# Antibody mutations against a Brevibacillus helix-turn-helix protein

The target is a helix-turn-helix conjugative transposon-like domain-containing protein from Brevibacillus, and the sequence may cover just one domain. The binder is an antibody Fv, made of heavy-chain and light-chain variable domains. Nothing here is measured: structures and outcomes alike are computed predictions.

Target sequence: MKLLPLVTRAQGNDDNALIEIFKMFEPKIQKSLRVIKRHDMKEDYKQEVYLRIIKAVRKYDLENVPDFIQYITSKK

Starting design: VH: EVQLVESGGGLVQPGGSLKLSCAASGFTFSRSWIHWVRQASGKGLEWVGRIKPKANNYATAYAASMRGRLTISRDDSKNTAFLQMNSLKSDDTAMYYCVIGVPTFAQQWGQGTLVTVSS VL: DIVMTQSPLSLSVTPGEPASISCRSSQSLLAGFGFNFLEWYLQKPGQSPQPLIYLNSLRFSGVPDRFSGSGSGTDFTLKIIRVEAEDAGTYYCMQKYEDPNTFGQGTRLEIK

Structure prediction before any mutation:
């Protein structure tokens, strides 16, 4: 599934598209979780990542497509 | 500024037809899902149907009680959605709202247009 | 069709006190990742409904943080931490899990 079409749909209030975006990031999330030893900190990390994805989808300018992945993964 | 204005309501006899319009401005209409919701006087909300944007092939869905009597359509060039209602019954009397998802995870409801079906 | 059942059907709350409204679905609304396909709306007297919560736990833009959604699967709760006079009206839950989308019957909140 391509990311940009999903972002466009999610911006239009398509919650299934938002859930599909979460699925696309799941491998990257699981990789990052390997360095976190405590279960409660893993859940906090996941929640923060999902909130970051939502914020990024909300504010993403579709003209700036190449930066969406970078925007999501940035620690800014 | 985001605005939604429904129109086309009015008094109609049982068995009649009516076409409602929902005119939108202030956002990218062509990417939004568009829903119709109705509310009879003193009653709760009832979902009527929806139409998806071009990216989802304009797919429609309708409440079971309305299936076969409704057509939802949209004209993205005019930022307008439509609800065609046929074979109207007295229990279709209600305020009809259009509901549109706006980018930035906002949702806009119009003020509604009243449909009265009276014998 | 998924049946949505709200309780109570009405309640009266003193300003500054909490309020809770329950919504139950006839089948699971799980979307995964801790989210559920459920929305909450408020209809103030004489007004169109306004959105509050989506995916059961996320606030729509501009919604005060005193509103929160909780629960999962078939059992959901809308909470208002400190009720204000402007919160008066009828609250509806709606499932977005499948077509046709369906609403609960509504809960009227009055402010004492």
């Amino acid at each position: 599934m391509k990311l940009l079409p999903l972002v466009t749909r999610a911006q239009g209030n398509d919650d299934n598209a938002l859930i599909e975006i979460f699925k696309m990031f799941e491998p990257k999330i699981q990789k990052s979780l390997r360095v976190i030893k405590r279960h409660d900190m893993k859940e906090d990390y996941k929640q923060e990542v999902y909130l970051r994805i939502i914020k990024a989808v909300r504010k993403y300018d579709l003209e700036n497509v190449p930066d969406f992945i970078q925007y999501i993964t940035s620690k800014k | 500024e985001v605005q939604l204005v429904e129109s086309g309501g009015g008094l109609v006899q049982p068995g009649g037809s009516l076409k409602l319009s929902c005119a939108a401005s202030g956002f990218t209409f062509s990417r939004s899902w568009i829903h119709w919701v109705r509310q009879a006087s003193g009653k709760g909300l009832e979902w009527v149907g929806r139409i998806k944007p071009k990216a989802n092939n304009y797919a429609t869905a309708y409440a079971a009680s309305m299936r076969g009597r409704l057509t939802i359509s949209r004209d993205d060039s005019k930022n307008t959605a439509f609800l065609q209602m046929n074979s109207l019954k007295s229990d279709d009397t209600a305020m009809y709202y259009c509901v549109i998802g706006v980018p930035t995870f906002a949702q806009q409801w119009g003020q509604g247009t009243l449909v009265t079906v009276s014998s | 069709d998924i049946v949505m059942t709200q309780s109570p059907l009405s309640l009266s709350v003193t300003p500054g006190e909490p309020a809770s409204i329950s919504c139950r679905s006839s089948q699971s609304l799980l979307a995964g990742f801790g989210f559920n396909f459920l929305e909450w709306y408020l209809q103030k007297p004489g007004q169109s409904p306004q959105p509050l919560i989506y995916l059961n736990s996320l606030r729509f833009s501009g919604v005060p943080d005193r509103f929160s959604g909780s629960g999962s699967g078939t059992d959901f709760t809308l909470k208002i931490i400190r009720v204000e006079a402007e919160d008066a009206g009828t609250y509806y839950c709606m499932q977005k899990y499948e077509d046709p989308n369906t609403f609960g019957q509504g809960t009227r909140l009055e402010i004492k």

The site is mostly helical. Target I19, F22, Y50 and I54 offer hydrophobic surface, a short loop and its flanks present polar Q11, N13, D14 and D15, and R9 and R58 add positive charge. Numbering is sequential along each chain, so it need not match standard antibody schemes. Each variant is built on and compared with the parent sequence, the best design up to that point.

## Heavy-chain R31Y/F105N

Does the binder attach better after heavy-chain R31Y/F105N?

Prediction: Yes, it attaches better, and this variant becomes the parent sequence.

In CDR-H1, Y31 rests against target T8 and L62, as the arginine did. In CDR-H3, F105 lay against target A10, L18, V57 and R58, whereas N105 touches only R58 and hydrogen-bonds to it. Heavy-chain W33 also gains a backbone-to-backbone hydrogen bond with target G12, and heavy-chain P103 meets target Q11. A smaller, polar residue may let the loops settle differently, but neither mutation is tested alone.

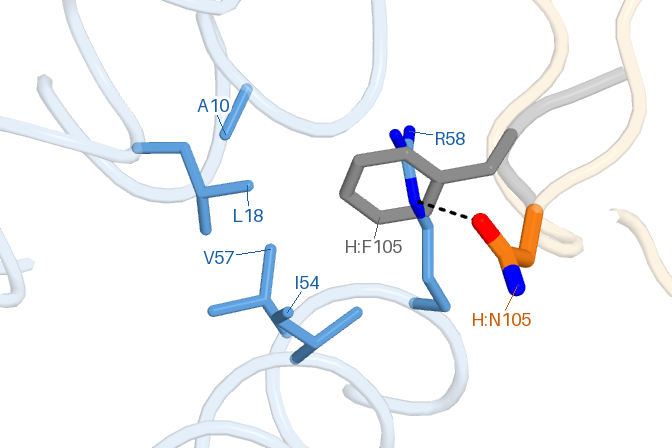
Heavy-chain F105N near target A10, L18, V57 and R58, with the old side chain gray, the new one orange and target residues blue. Only one of the repeated predictions is pictured each time, with dashes for its possible hydrogen bonds; the text follows the consensus of the predictions, so the two can differ.

## Light-chain L55V

Should light-chain L55V be considered a gain-of-binding variant?

Prediction: No, it loses a great deal of binding. The parent sequence stays.

L55, in CDR-L2, sits against target D15. With valine, the binder has no reliable modelled placement. Valine is also hydrophobic, but it is shorter and branches next to the backbone, so leucine's reach and shape probably matter.

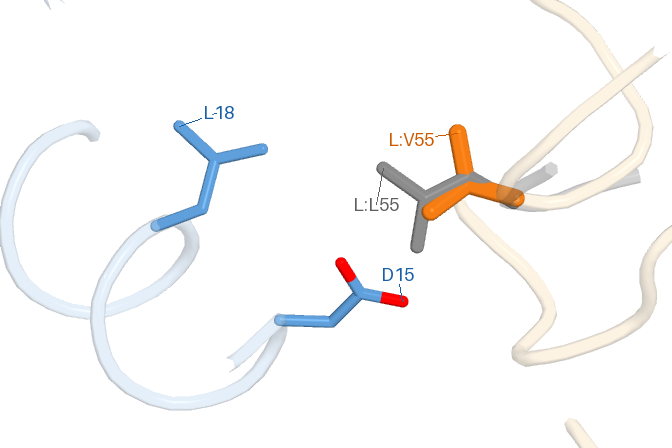
Light-chain L55V with target D15 and L18.

## Heavy-chain S32R/light-chain F33W

What would you expect heavy-chain S32R/light-chain F33W to do to binding strength?

Prediction: Probably weaken it greatly, so neither mutation is kept.

Heavy-chain S32, in CDR-H1, only grazes target G12. Light-chain F33, in CDR-L1, spreads across target I19, F22, K23, E26 and Y50. The variant yields no dependable complex. Both replacements add bulk and could crowd the interface, though their effects cannot be separated.

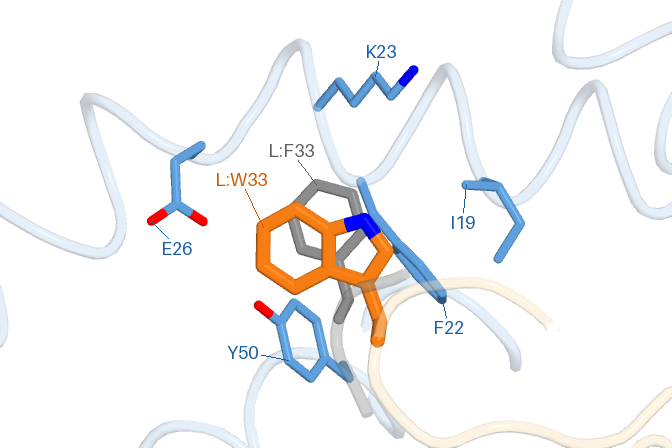
Light-chain F33W with target I19, F22, K23, E26 and Y50.

## Heavy-chain N105M/light-chain L55R

With heavy-chain N105M/light-chain L55R, does the binder hold the target better?

Prediction: No, it holds far less well, and the parent sequence stands.

Methionine cannot reproduce the hydrogen bond from heavy-chain N105 to target R58. Arginine at light-chain 55 might seem a natural partner for target D15, yet no convincing arrangement emerges. Since valine there is damaging alone, losing the leucine could be explanation enough.

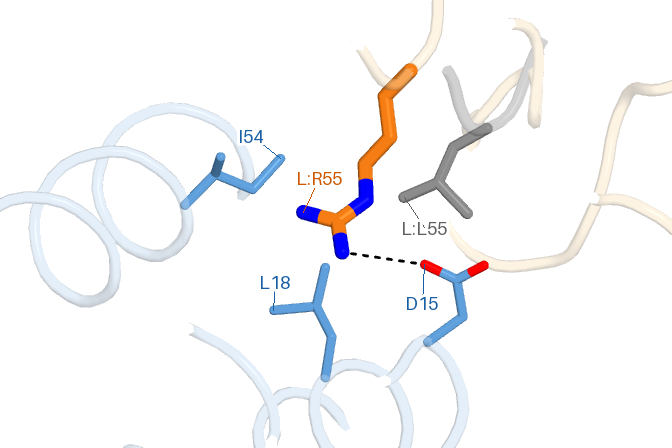
Light-chain L55R with target D15, L18 and I54.

## Heavy-chain G101A/light-chain K96S

Is heavy-chain G101A/light-chain K96S a gain-of-binding variant?

Prediction: No, it loses binding heavily and is set aside.

Heavy-chain G101, in CDR-H3, brushes target Q11, G12 and N13. Light-chain K96, in CDR-L3, hydrogen-bonds to the side chain and backbone of target N13 and forms a salt bridge with D15. The variant's position on the target is uncertain. Serine lacks lysine's reach and charge, while alanine may crowd or stiffen the loop; either could contribute.

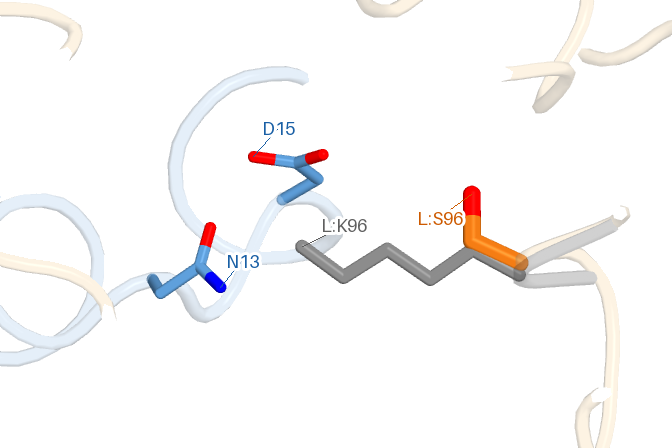
Light-chain K96S, laid onto the earlier design's pose, with target N13 and D15.

## Light-chain F35Y

What, if anything, should light-chain F35Y do to binding strength?

Prediction: Probably very little. The parent sequence keeps F35.

This CDR-L1 ring lies against target F22 and Y50. Tyrosine preserves that packing and also reaches target I54. The shared aromatic ring seems to do the work, and the added hydroxyl brings no clear benefit.

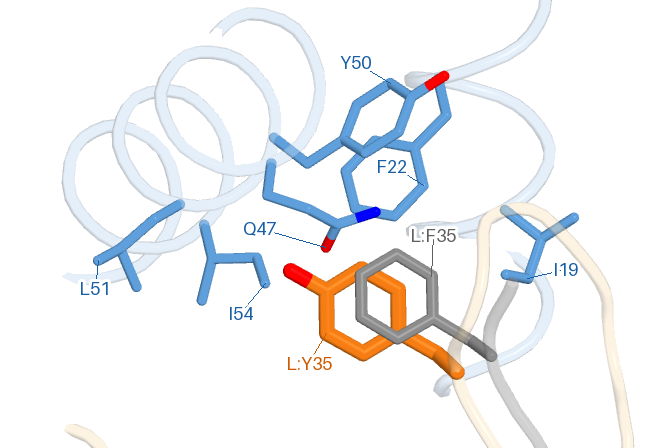
Light-chain F35Y with target F22, Y50, I54 and nearby residues.

## Light-chain F37I

After light-chain F37I, does the binder attach better than before?

Prediction: No, it attaches much less well, and F37 is retained.

F37, in CDR-L1, covers target D15, N16 and I19. With isoleucine, no trustworthy bound structure is obtained. Hydrophobicity alone appears insufficient: a flat ring can span neighbouring residues in a way a compact, branched side chain cannot.

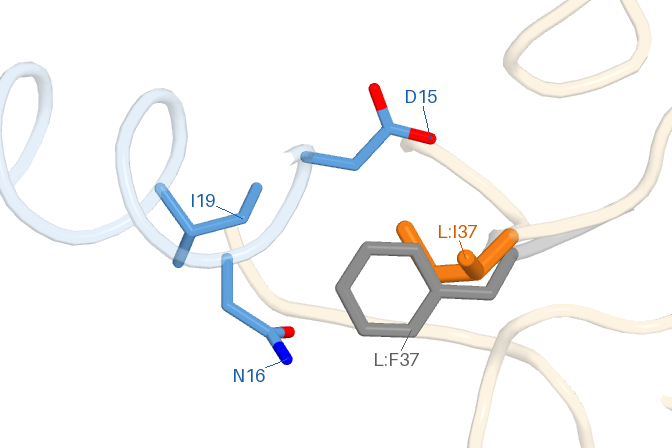
Light-chain F37I with target D15, N16 and I19.

## Light-chain L58N

Does light-chain L58N count as a gain-of-binding variant?

Prediction: No, it loses binding, leaving the parent sequence unchanged.

L58, in CDR-L2, meets target I54 in a hydrophobic contact. With asparagine, the binder's placement is unresolved. The side chains are similar in size, which suggests that a polar amide is poorly suited to this oily surface.

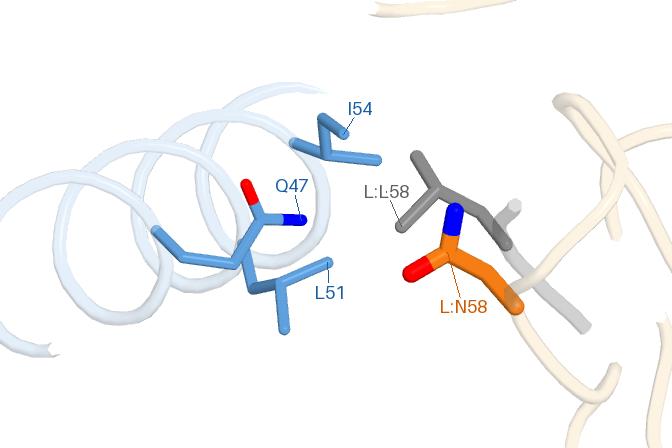
Light-chain L58N with target Q47, L51 and I54.

## Heavy-chain S32D/light-chain L55Q

How would you expect heavy-chain S32D/light-chain L55Q to affect binding?

Prediction: Probably weaken it sharply. Neither mutation carries forward.

Aspartate adds charge where heavy-chain S32 skims target G12, and glutamine replaces the light-chain leucine lying against target D15. No reliable complex results. This fits a preference for leucine at light-chain 55, so it says little about heavy-chain 32 alone.

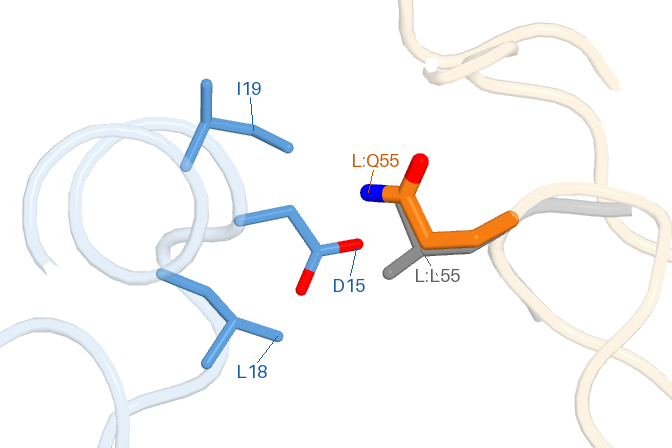
Light-chain L55Q, laid onto the earlier design's pose, with target D15, L18 and I19.

## Heavy-chain P103R/light-chain F37T

Does heavy-chain P103R/light-chain F37T make the binder attach better?

Prediction: No, it attaches far less well, and the parent sequence remains.

Heavy-chain P103, in CDR-H3, rests on target Q11, while light-chain F37 covers target D15, N16 and I19. The variant cannot be placed with confidence. Arginine might be repelled by nearby target R58, but threonine removes the ring whose replacement is already costly in light-chain F37I.

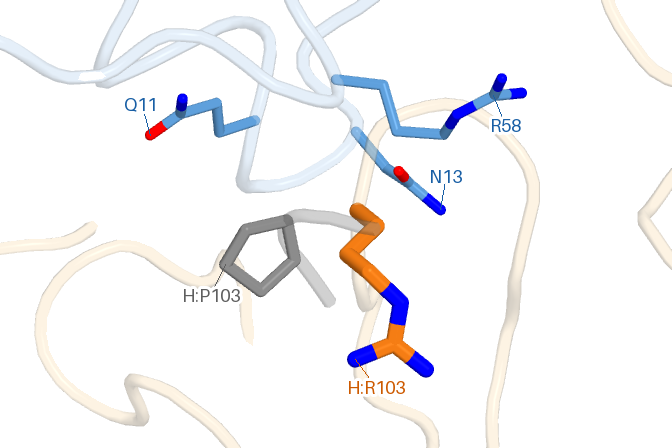
Heavy-chain P103R with target Q11, N13 and R58.

## Heavy-chain W33L/N56R

Should heavy-chain W33L/N56R be considered a gain-of-binding variant?

Prediction: Yes, it gains binding, and both mutations enter the parent sequence.

In CDR-H1, L33 keeps the tryptophan's backbone hydrogen bond with target G12 and its packing against D14. In CDR-H2, N56 had no consistent contact, but R56 forms a salt bridge with target D14 and lies against R9, despite their like charges. Light-chain K96 loses its hydrogen bond to the backbone of target N13. The salt bridge is a plausible source of the gain, though the smaller leucine may also help.

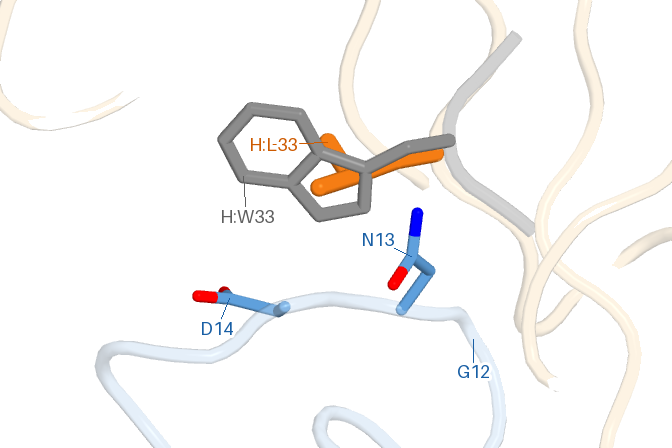
Heavy-chain W33L with target G12, N13 and D14.

## Heavy-chain P103N

What would you expect heavy-chain P103N to do to binding strength?

Prediction: Probably strengthen it greatly. This variant becomes the parent sequence.

Proline simply packed against target Q11. N103 packs against target Q11 and R58, hydrogen-bonds through its backbone to N13 and the backbone of Q11, and uses its side chain to bond to the backbone of R58. Neighbouring heavy-chain T104 gains contacts with target A10 and V57 and a backbone hydrogen bond to N13.

In exchange, light-chain Y54 loses its packing and hydrogen bond with target R58, and light-chain K96 its hydrogen bond to target N13. Unlike proline, asparagine has a backbone NH to donate as well as a side-chain amide, which together probably let CDR-H3 fasten onto this polar stretch.

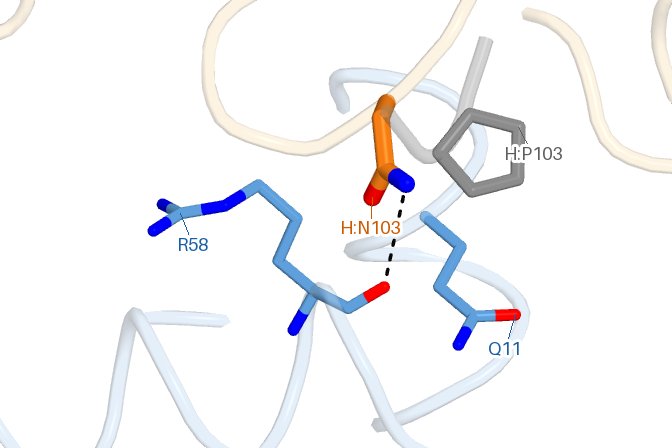
Heavy-chain P103N with target Q11 and R58.

## Light-chain G32I

Does the binder attach better once it carries light-chain G32I?

Prediction: No, it attaches less well, so G32 stays.

This CDR-L1 glycine has only glancing contact with target I19. Isoleucine packs against target I19 and K23, but light-chain A31 loses contact with I19, and heavy-chain T104 with target R58. The added bulk may displace the binder enough to outweigh the new packing.

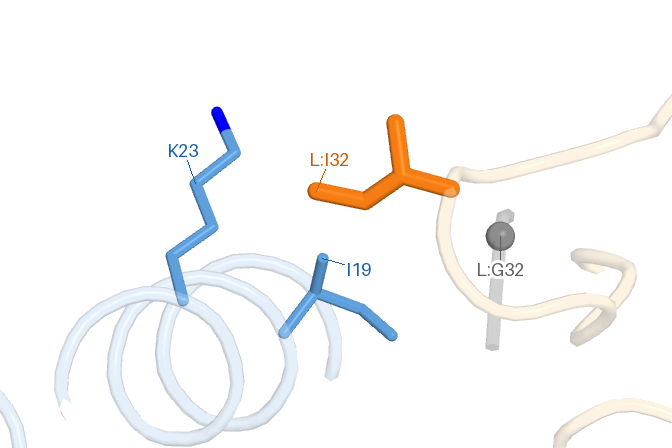
Light-chain G32I with target I19 and K23.

## Heavy-chain A106N

Is heavy-chain A106N a gain-of-binding variant?

Prediction: No, binding is about neutral, and the parent sequence keeps A106.

Alanine and asparagine at this CDR-H3 position both make only marginal contact with target N13. The new amide apparently finds no useful partner on the target.

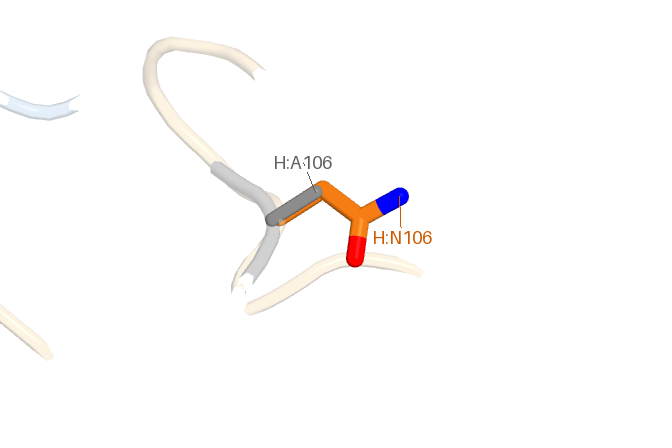
Heavy-chain A106N, with no target residue close enough to be drawn.

## Heavy-chain N103G/light-chain K96R

What effect should heavy-chain N103G/light-chain K96R have on binding?

Prediction: Probably weaken it, so neither mutation is adopted.

Heavy-chain G103 keeps the backbone hydrogen bond with target Q11 but loses asparagine's packing and its bonds to target N13 and R58. Heavy-chain T104 also loses its bond to N13. Light-chain K96 by now only brushes target N13, and arginine makes no lasting contact. The losses suggest that the asparagine side chain matters, although the mutations are not separated.

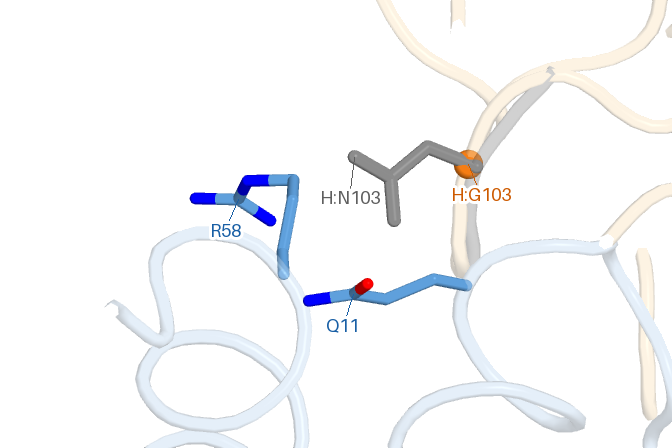
Heavy-chain N103G with target Q11 and R58.

## Light-chain F60G

After light-chain F60G, does the binder attach better?

Prediction: No, it attaches less well, and F60 is kept.

F60, in CDR-L2, scarcely reaches target N13, and glycine has no stable contact. The changes appear in the heavy chain: T104 gains hydrogen bonds to target R58 and N105 a backbone bond to target N13, but both stop packing against R58, and Q107 loses its bond to N13. The ring may support CDR-H3 indirectly, though these mixed changes do not clearly explain the result.

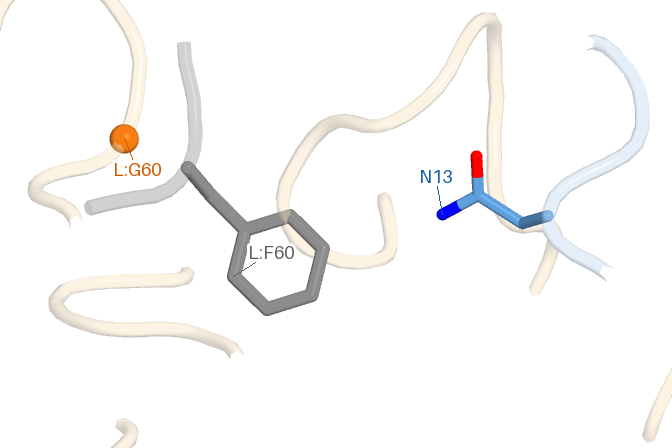
Light-chain F60G with target N13.

## The final design

The best design carries heavy-chain R31Y/W33L/N56R/P103N/F105N and the original light chain. It is predicted to bind far better than the starting design, with a confidently modelled interface.

Final sequence: VH: EVQLVESGGGLVQPGGSLKLSCAASGFTFSYSLIHWVRQASGKGLEWVGRIKPKARNYATAYAASMRGRLTISRDDSKNTAFLQMNSLKSDDTAMYYCVIGVNTNAQQWGQGTLVTVSS VL: DIVMTQSPLSLSVTPGEPASISCRSSQSLLAGFGFNFLEWYLQKPGQSPQPLIYLNSLRFSGVPDRFSGSGSGTDFTLKIIRVEAEDAGTYYCMQKYEDPNTFGQGTRLEIK

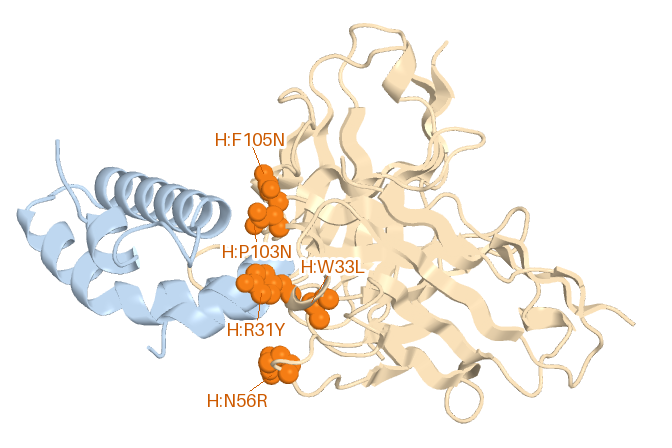
The whole final complex, with the target pale blue, the binder pale orange and side chains that differ from the start as orange spheres.

## What this target wants from a binder

The predictions favor a heavy chain that hydrogen-bonds along target Q11 to N13 and to R58. Asparagine at heavy-chain 103 has the clearest support, with T104, N105 and Q107 contributing around it. Heavy-chain R56 supplies a positive charge for target D14, beside the backbone bond from L33 to target G12, while heavy-chain Y31 covers target T8. The Y31/N105 and L33/R56 gains are supported only as pairs.

On the light chain, the predictions favor shape-matched hydrophobic side chains: aromatic rings at 33 and 35 over target F22 and Y50, phenylalanine at 37 over D15, N16 and I19, and leucine at 55 against D15. Position 35 accepts phenylalanine or tyrosine.

They argue against shortening light-chain L55, making L58 polar, removing the ring of F37 or F60, or adding bulk at G32. An extra contact appears worthwhile only when the surrounding interface can accommodate it.